The target was a TY-Chap C-terminal domain-containing protein from Gordonia.

Target sequence, possibly a single domain: MEYRNQLESLMTLTAEQVDQACAGERINALVTLCYDEYLELRELAEEERANDADDRYAFYLQEASAWRDTARLLREIQAGGAATERAARSA

Starting nanobody, numbered sequentially along the chain: QLQLVESGGGLVQAGGSMRLSCAASGSISLISIGWHRQAPGKQRELVAAIRGDGTLYDDSVKGRFTISRDNTKNTVYLQMNSLKVEDTAVYYCARVQVRRDYADYWGQGTQVTVSS

Structure prediction before any mutation:
């Protein structure tokens, strides 16, 4: 429950992806998605910096940080063992 | 759930100024907020967006409009200067993901009418 509120407050993952993460499902795939979005936004930010567009650089860099923070939170969920307990219930 | 409420619209003469407010029901410090506008018969278009200290502007308003925020009041502002008749529209605020061309938590909108 507390992880759900934190994931929702970051406003990066979709509602379905938040449900998957809280159920301990697809965590590695979701972490990969977050780092992919992070890297794409960081590349966009660097293009804006190269064009001396500092305000646009800051905008994209901060959007990228939300995806990195999301990946960090997903790794905390994984380390806490909630994913393991729920996966053990599959038939 | 995040709720956004716009205010500050009205009637103004061309060349005038107006300030719009977007009040949020919760913290906006970690999200991107955008101002959009929709003129009669046109599609809704992004005018400006803010996240932290970063800003984006549509070319049609750059240099005339300024987006800002006050985190202690959970409010985003749009200062509109040198207003033109073509700025006439309903202005909406929303949470945005600009790279993904996505917006949600739309407010109800506030009418801005610029007369010549």
């Amino acid at each position: 429950m507390e992880y759900r509120n934190q994931l929702e407050s970051l406003m990066t993952l979709t509602a379905e992806q938040v449900d998957q993460a809280c159920a301990g499902e697809r965590i590695n795939a979701l972490v990969t998605l977050c780092y992919d979005e992070y890297l794409e936004l960081r590349e966009l930010a660097e293009e804006e910096r190269a064009n001396d567009a500092d305000d646009r650089y800051a905008f994209y860099l901060q959007e990228a940080s939300a995806w990195r923070d999301t990946a960090r939170l997903l790794r905390e969920i994984q380390a806490g063992g909630a994913a393991t307990e729920r996966a053990a219930r599959s038939a | 759930q995040l709720q956004l409420v716009e205010s500050g619209g009205g009637l103004v003469q061309a060349g005038g100024s107006m300030r719009l407010s977007c009040a949020a029901s919760g913290s906006i410090s970690l999200i991107s907020i955008g101002w959009h506008r929709q003129a009669p018969g046109k599609q809704r278009e992004l005018v400006a967006a803010i996240r932290g200290d970063g800003t984006l502007y549509d070319d049609s308003v750059k240099g005339r409009f300024t987006i800002s925020r006050d985190n202690t009041k959970n409010t985003v502002y749009l200062q509109m200067n040198s207003l033109k008749v073509e700025d006439t529209a309903v202005y909406y605020c929303a949470r945005v993901q600009v790279r993904r061309d996505y917006a949600d938590y739309w407010g109800q909108g506030t009418q801005v009418t610029v007369s010549s």

All structures, and every verdict on whether a swap helped, hurt or preserved binding, were computed rather than measured.

## Mutant 1: A49M/R100L

Binder Ala49 in CDR2 rested against target Phe59, and Arg100 in CDR3 formed a salt bridge with target Glu37. With A49M/R100L in place, predicted binding was far weaker than for the starting nanobody, which remained the working design. No reliable bound structure emerged. Leucine could not pair with the glutamate, and methionine may have crowded Phe59, but the two effects were not separated.

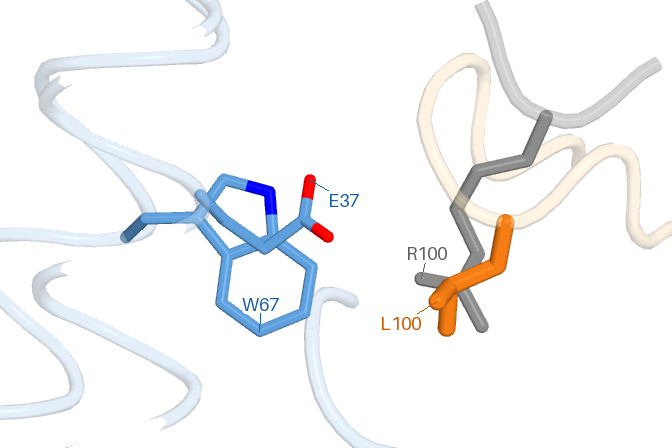
R100L near target Glu37 and Trp67, with the old side chain gray, the new one orange and target residues blue. In every panel, a dashed line is a polar contact in that particular model; only those that persist from model to model count as bonds in the text.

## Mutant 2: S32K/R51F

Binder Ser32 in CDR1 touched target Phe59 and hydrogen-bonded to Glu63. Arg51 in CDR2 lay against target Phe59, Gln62 and Glu63, bonding to the Gln62 backbone. The S32K/R51F mutant was expected to bind much less avidly than the working design. Its position on the target was uncertain. A long lysine and a rigid ring may have been hard to fit around Phe59.

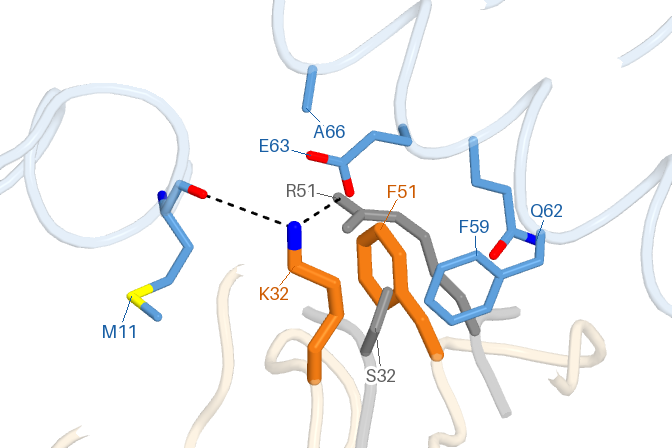
R51F and S32K with target Met11, Phe59, Gln62, Glu63 and Ala66.

## Mutant 3: I31V/S32D

The binder was changed by I31V/S32D in CDR1, where Ile31 contacted target Met11 and Ser32 met target Phe59 and Glu63. What followed was a severe predicted impairment of binding. The model settled on no convincing complex. Aspartate could have repelled Glu63, while the shorter valine may have covered less of Met11.

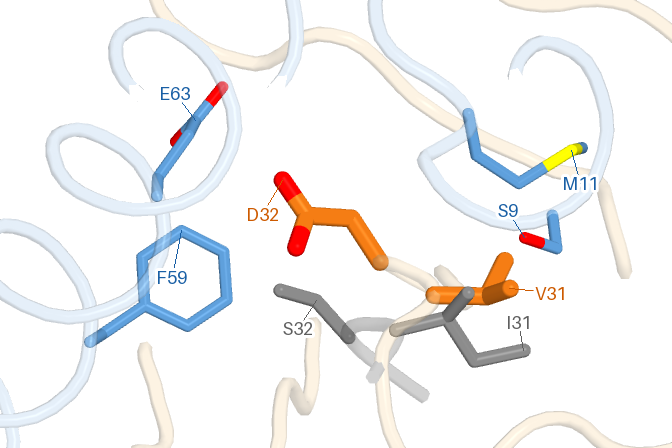
S32D and I31V with target Ser9, Met11, Phe59 and Glu63.

## Mutant 4: I50A/R51T

In CDR2, Ile50 only grazed target Phe59, whereas Arg51 spanned target Phe59, Gln62 and Glu63. The binder bearing I50A/R51T was predicted to stick worse than the working design. Its contacts could not be assigned reliably. Trimming Ile50 may have removed internal support for the loop, although the branched threonine could also have been responsible.

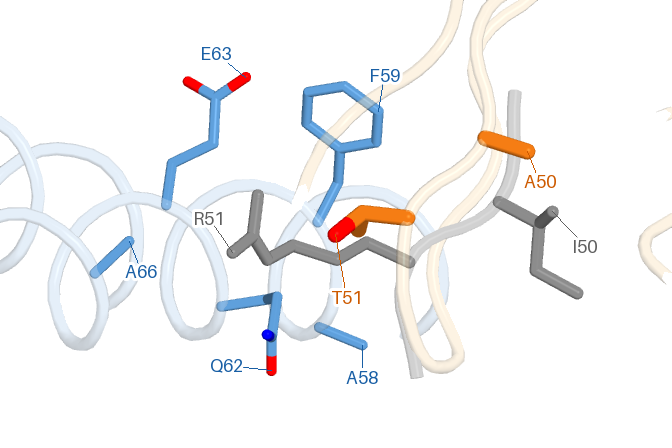
R51T and I50A beside target Ala58, Phe59, Gln62, Glu63 and Ala66.

## Mutant 5: A49I/R95L

Binder Ala49 sat against target Phe59, while Arg95 in CDR3 lay along target Met11 and hydrogen-bonded to its backbone. Computed binding strength for A49I/R95L was far lower than for the working design, and no dependable pose was found. The leucine side chain could not supply that hydrogen bond, and isoleucine, like methionine earlier, may have been too large for position 49.

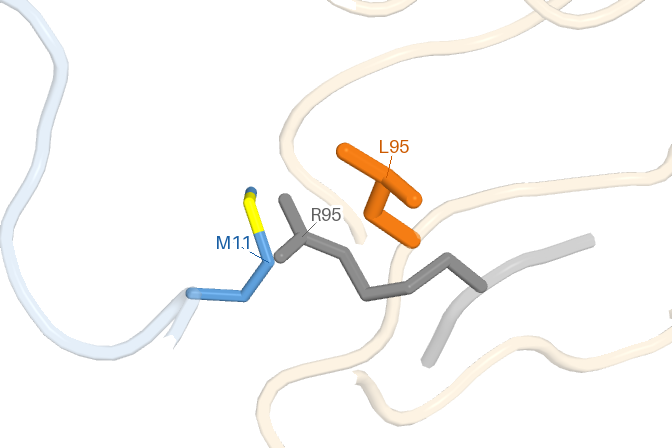
R95L beside target Met11.

## Mutant 6: T55R/V98K

Thr55 in CDR2 shared a backbone-to-backbone hydrogen bond with target Asp55, and Val98 in CDR3 leaned on target Phe59. With T55R/V98K in place, modelled binding was much weaker than for the working design. The binder could not be placed with confidence. One plausible cost was the exchange of a compact, nonpolar neighbour of Phe59 for a long, charged one.

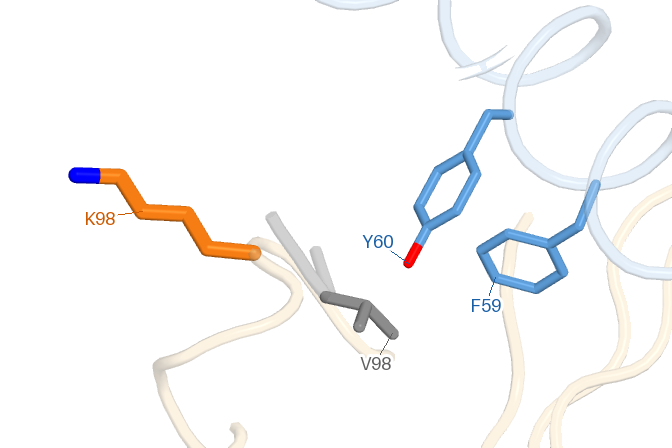
V98K near target Phe59 and Tyr60, with the mutant laid onto the earlier design's pose.

## Mutant 7: I50V/R95L

Binder Ile50 made only marginal contact with target Phe59, while Arg95 held target Met11 through packing and a hydrogen bond. The I50V/R95L mutant was expected to bind less avidly than the working design. Its bound geometry was unresolved. Both mutants carrying R95L had lost ground, which suggested a useful role for the arginine, though neither tested that swap alone.

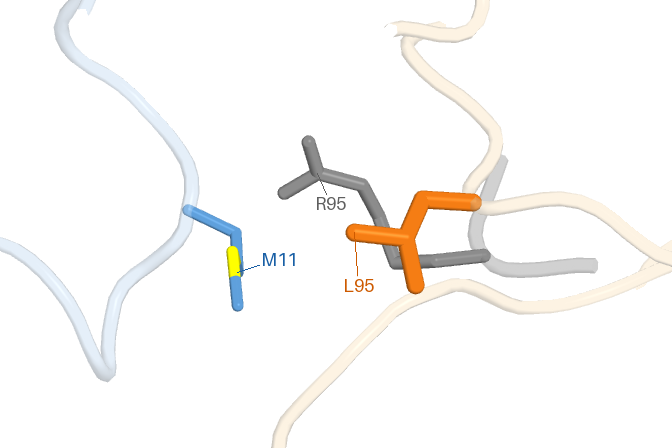
The R95L swap and target Met11.

## Mutant 8: G52H/L56S

The binder was changed by G52H/L56S in CDR2. Gly52 had just brushed target Gln62, and Leu56 had nestled against target Arg56, Phe59 and Tyr60. The computed consequence was a large loss of binding, with no trustworthy complex to inspect. Serine was probably too small and polar to cover that largely aromatic patch, and the histidine ring may have added a clash.

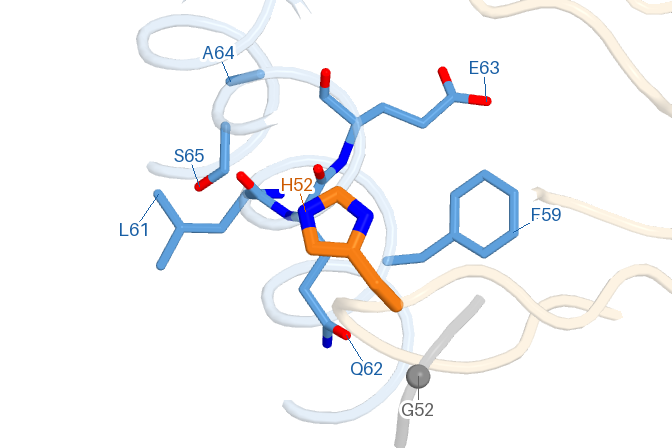
G52H near target Phe59 and Leu61 through Ser65, with the mutant superimposed on the earlier design's pose.

## Mutant 9: A49I/L56Q

Binder Ala49 and Leu56 both touched target Phe59, and the leucine also reached target Arg56 and Tyr60. The binder bearing A49I/L56Q was predicted to stick far worse than the working design. No clear docking arrangement appeared. Extra bulk at position 49 and a polar amide at 56 could each have disrupted the nonpolar fit around Phe59.

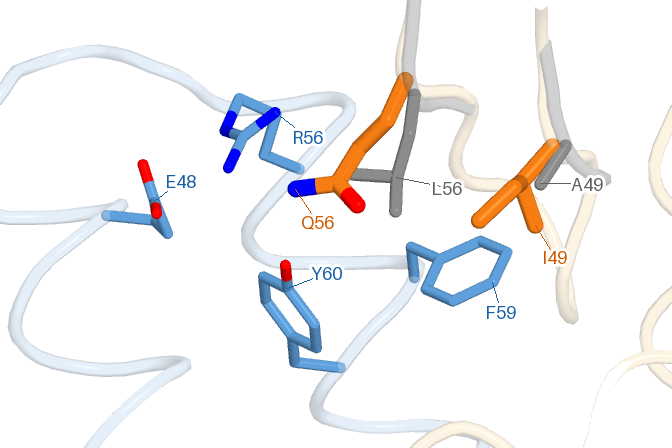
L56Q and A49I, overlaid on the earlier design's pose, with target Glu48, Arg56, Phe59 and Tyr60.

## Mutant 10: R51A/R99S

Binder Arg51 contacted target Phe59, Gln62 and Glu63. Arg99 in CDR3 formed a salt bridge with target Glu37 and stretched across Glu40, Leu41 and Leu44. Predicted binding strength for R51A/R99S was higher than for the working design, and both swaps were carried forward.

Ala51 still touched Phe59 and Gln62, while Ser99 kept only Leu41. The contacts did not explain the gain, since a salt bridge and a hydrogen bond had disappeared. Removing two long, flexible side chains may have eased crowding, but neither swap could be credited alone.

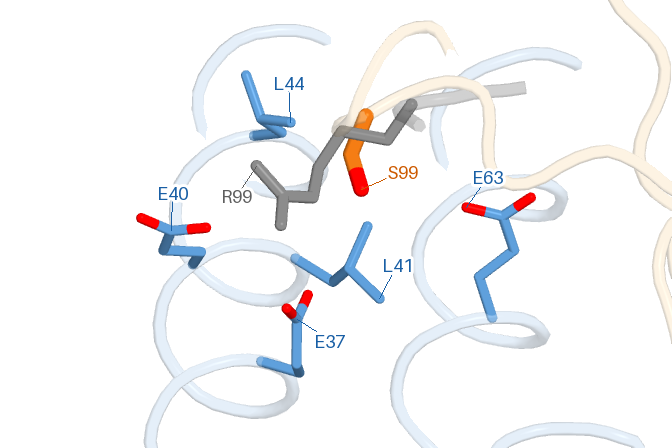
R99S with target Glu37, Glu40, Leu41, Leu44 and Glu63.

## Mutant 11: A49F/I50F

In CDR2, Ala49 abutted target Phe59, which Ile50 scarcely reached. With A49F/I50F in place, predicted binding was far weaker than for the new working design. No credible pose was obtained. Every mutant that enlarged position 49 had fared badly, consistent with a tight space, although each also carried a second swap.

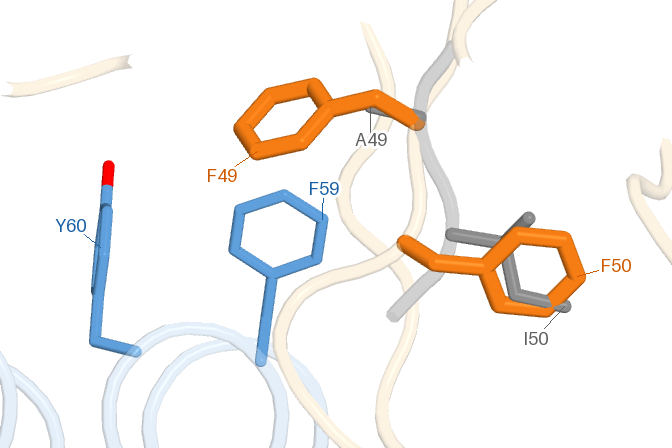
A49F and I50F, placed on the earlier design's pose, beside target Phe59 and Tyr60.

## Mutant 12: Q97Y

In the working design, Gln97 of CDR3 made only glancing contact with target Thr12, Glu63 and Trp67. The Q97Y mutant was expected to bind about as well as the working design and was not adopted. Tyr97 hydrogen-bonded to the backbone of target Met11. The site apparently had room for a ring, but the added bond brought no clear benefit.

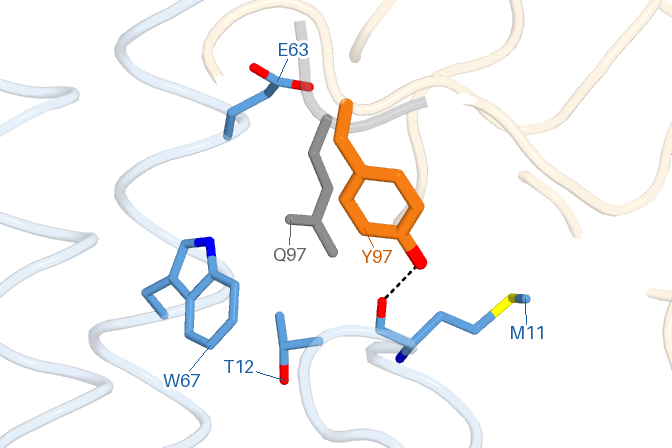
Q97Y among target Met11, Thr12, Glu63 and Trp67.

## Mutant 13: I50Y/V96F

The binder was changed by I50Y/V96F. Ile50 in CDR2 had lain at the fringe of target Phe59, and Val96 in CDR3 at the fringe of target Glu63. A large drop in predicted binding followed, and the complex was poorly defined. With so little direct contact to lose, the bulky rings may instead have distorted the binder's own loops.

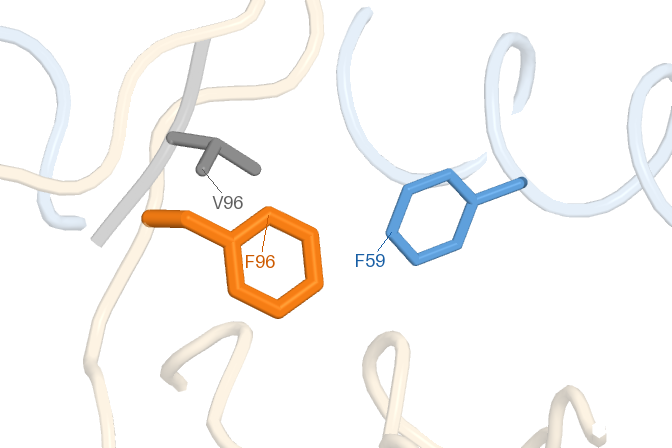
V96F with target Phe59.

## Mutant 14: G54V

Gly54 in CDR2 skimmed target Asp55, Ala58 and Phe59. The binder bearing G54V was predicted to stick about as well as the working design, so glycine stayed.

Val54 packed against Ala58 and Phe59. Binder Leu30 reached target Ser9, while target Asp55 gained a contact with binder Leu56 and a salt bridge with binder Lys62. In exchange, binder Ala51 lost target Gln62, Leu56 lost target Tyr60, and Thr55 lost its backbone pairing with target Asp55. The gains and losses seemed to cancel.

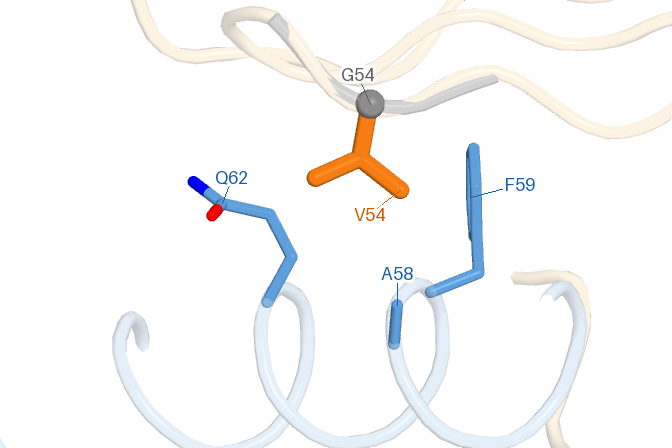
G54V with target Ala58, Phe59 and Gln62, with the old binder laid onto the new pose.

## Mutant 15: S32A/Q97Y

Binder Ser32 touched target Phe59 and hydrogen-bonded to Glu63, while Gln97 lightly contacted target Thr12, Glu63 and Trp67. Computed binding strength for S32A/Q97Y was higher than for the working design, and both swaps were kept.

Ala32 stayed against Phe59 and bonded to Glu63 through its own backbone, and Tyr97 again bonded to the target Met11 backbone. Binder Arg95 gained a salt bridge with Glu63, while Ser99 lost target Leu41. Because Q97Y alone had been neutral, S32A probably supplied the gain, by itself or in concert with tyrosine. A small methyl group may have suited Phe59 better than serine, lysine or aspartate.

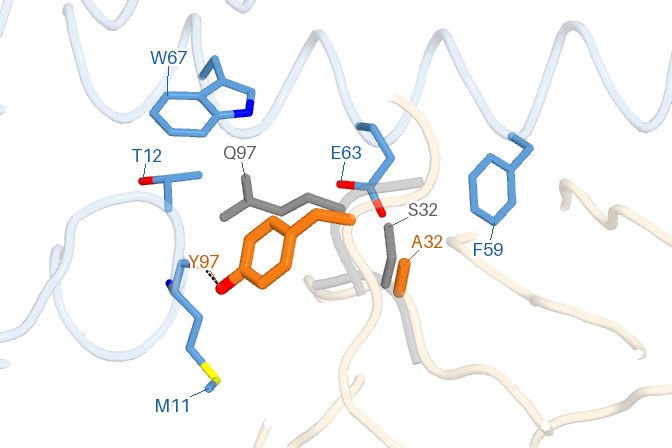
S32A and Q97Y with target Met11, Thr12, Phe59, Glu63 and Trp67.

## Mutant 16: G52N

Gly52 in CDR2 had only faint contact with target Gln62. With G52N in place, predicted binding was stronger than for the working design, and the swap was retained.

Asn52 lay against Gln62, and the backbones of binder Asn52 and Ile31 both hydrogen-bonded to it. Binder Thr55 traded its backbone pairing with target Asp55 for another hydrogen bond to that residue. Binder Leu56 gained target Asp54 but lost Tyr60, and Ala51 lost Gln62. Asparagine probably helped seat the loop on Gln62. The earlier histidine was bulkier and came with L56S, so it offered no clean comparison.

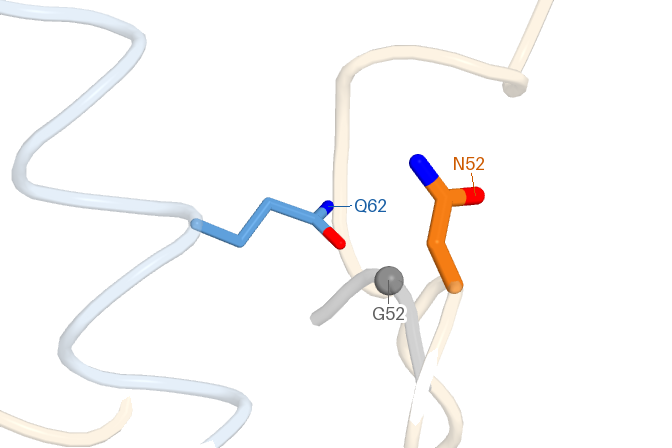
G52N beside target Gln62.

## The resulting design

The best design carried S32A/R51A/G52N/Q97Y/R99S and was predicted to bind far better than the starting nanobody, with moderate confidence in its modelled interface.

Final sequence: QLQLVESGGGLVQAGGSMRLSCAASGSISLIAIGWHRQAPGKQRELVAAIANDGTLYDDSVKGRFTISRDNTKNTVYLQMNSLKVEDTAVYYCARVYVSRDYADYWGQGTQVTVSS

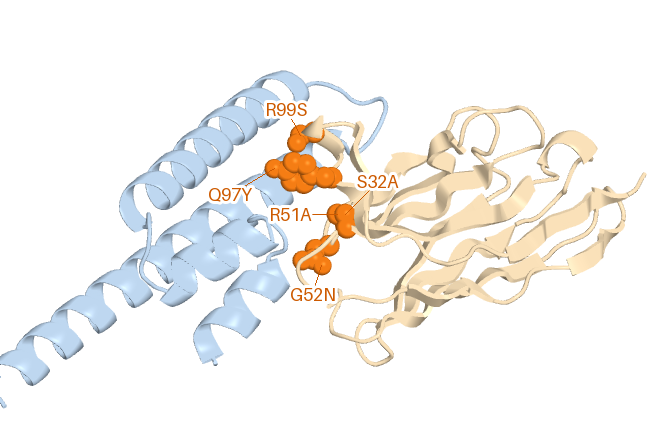
The whole final complex, with the target pale blue, the binder pale orange and side chains that differ from the start as orange spheres.

The predictions favored compact, nonpolar side chains around target Phe59: binder Ala32, Ala49, Ala51 and Val98, flanked by Leu56. Target Met11 provided a second anchor, covered by binder Leu2, Ile31 and Arg95, with the arginine also bonding to its backbone.

Around these anchors, the favored design used polar partners. Binder Asn52 engaged target Gln62, and Arg100 paired with target Glu37 and Glu40. In the final model, binder Ser99 touched target Tyr60 and bonded to Glu63, while Tyr97 lay on Glu63 and bonded to target Trp67. The contacts of these last two residues shifted between models and were less certain.

The predictions disfavored mutants with bulk at binder position 49, charge at 32 or 98, polar replacements for Leu56, leucine in place of Arg95 or Arg100, or a replacement for Ile50. All of those warnings came from paired swaps, so individual blame remained an inference. Overall, they favored a close, uncrowded fit around Phe59, supported by hydrogen bonds to Gln62 and Glu63.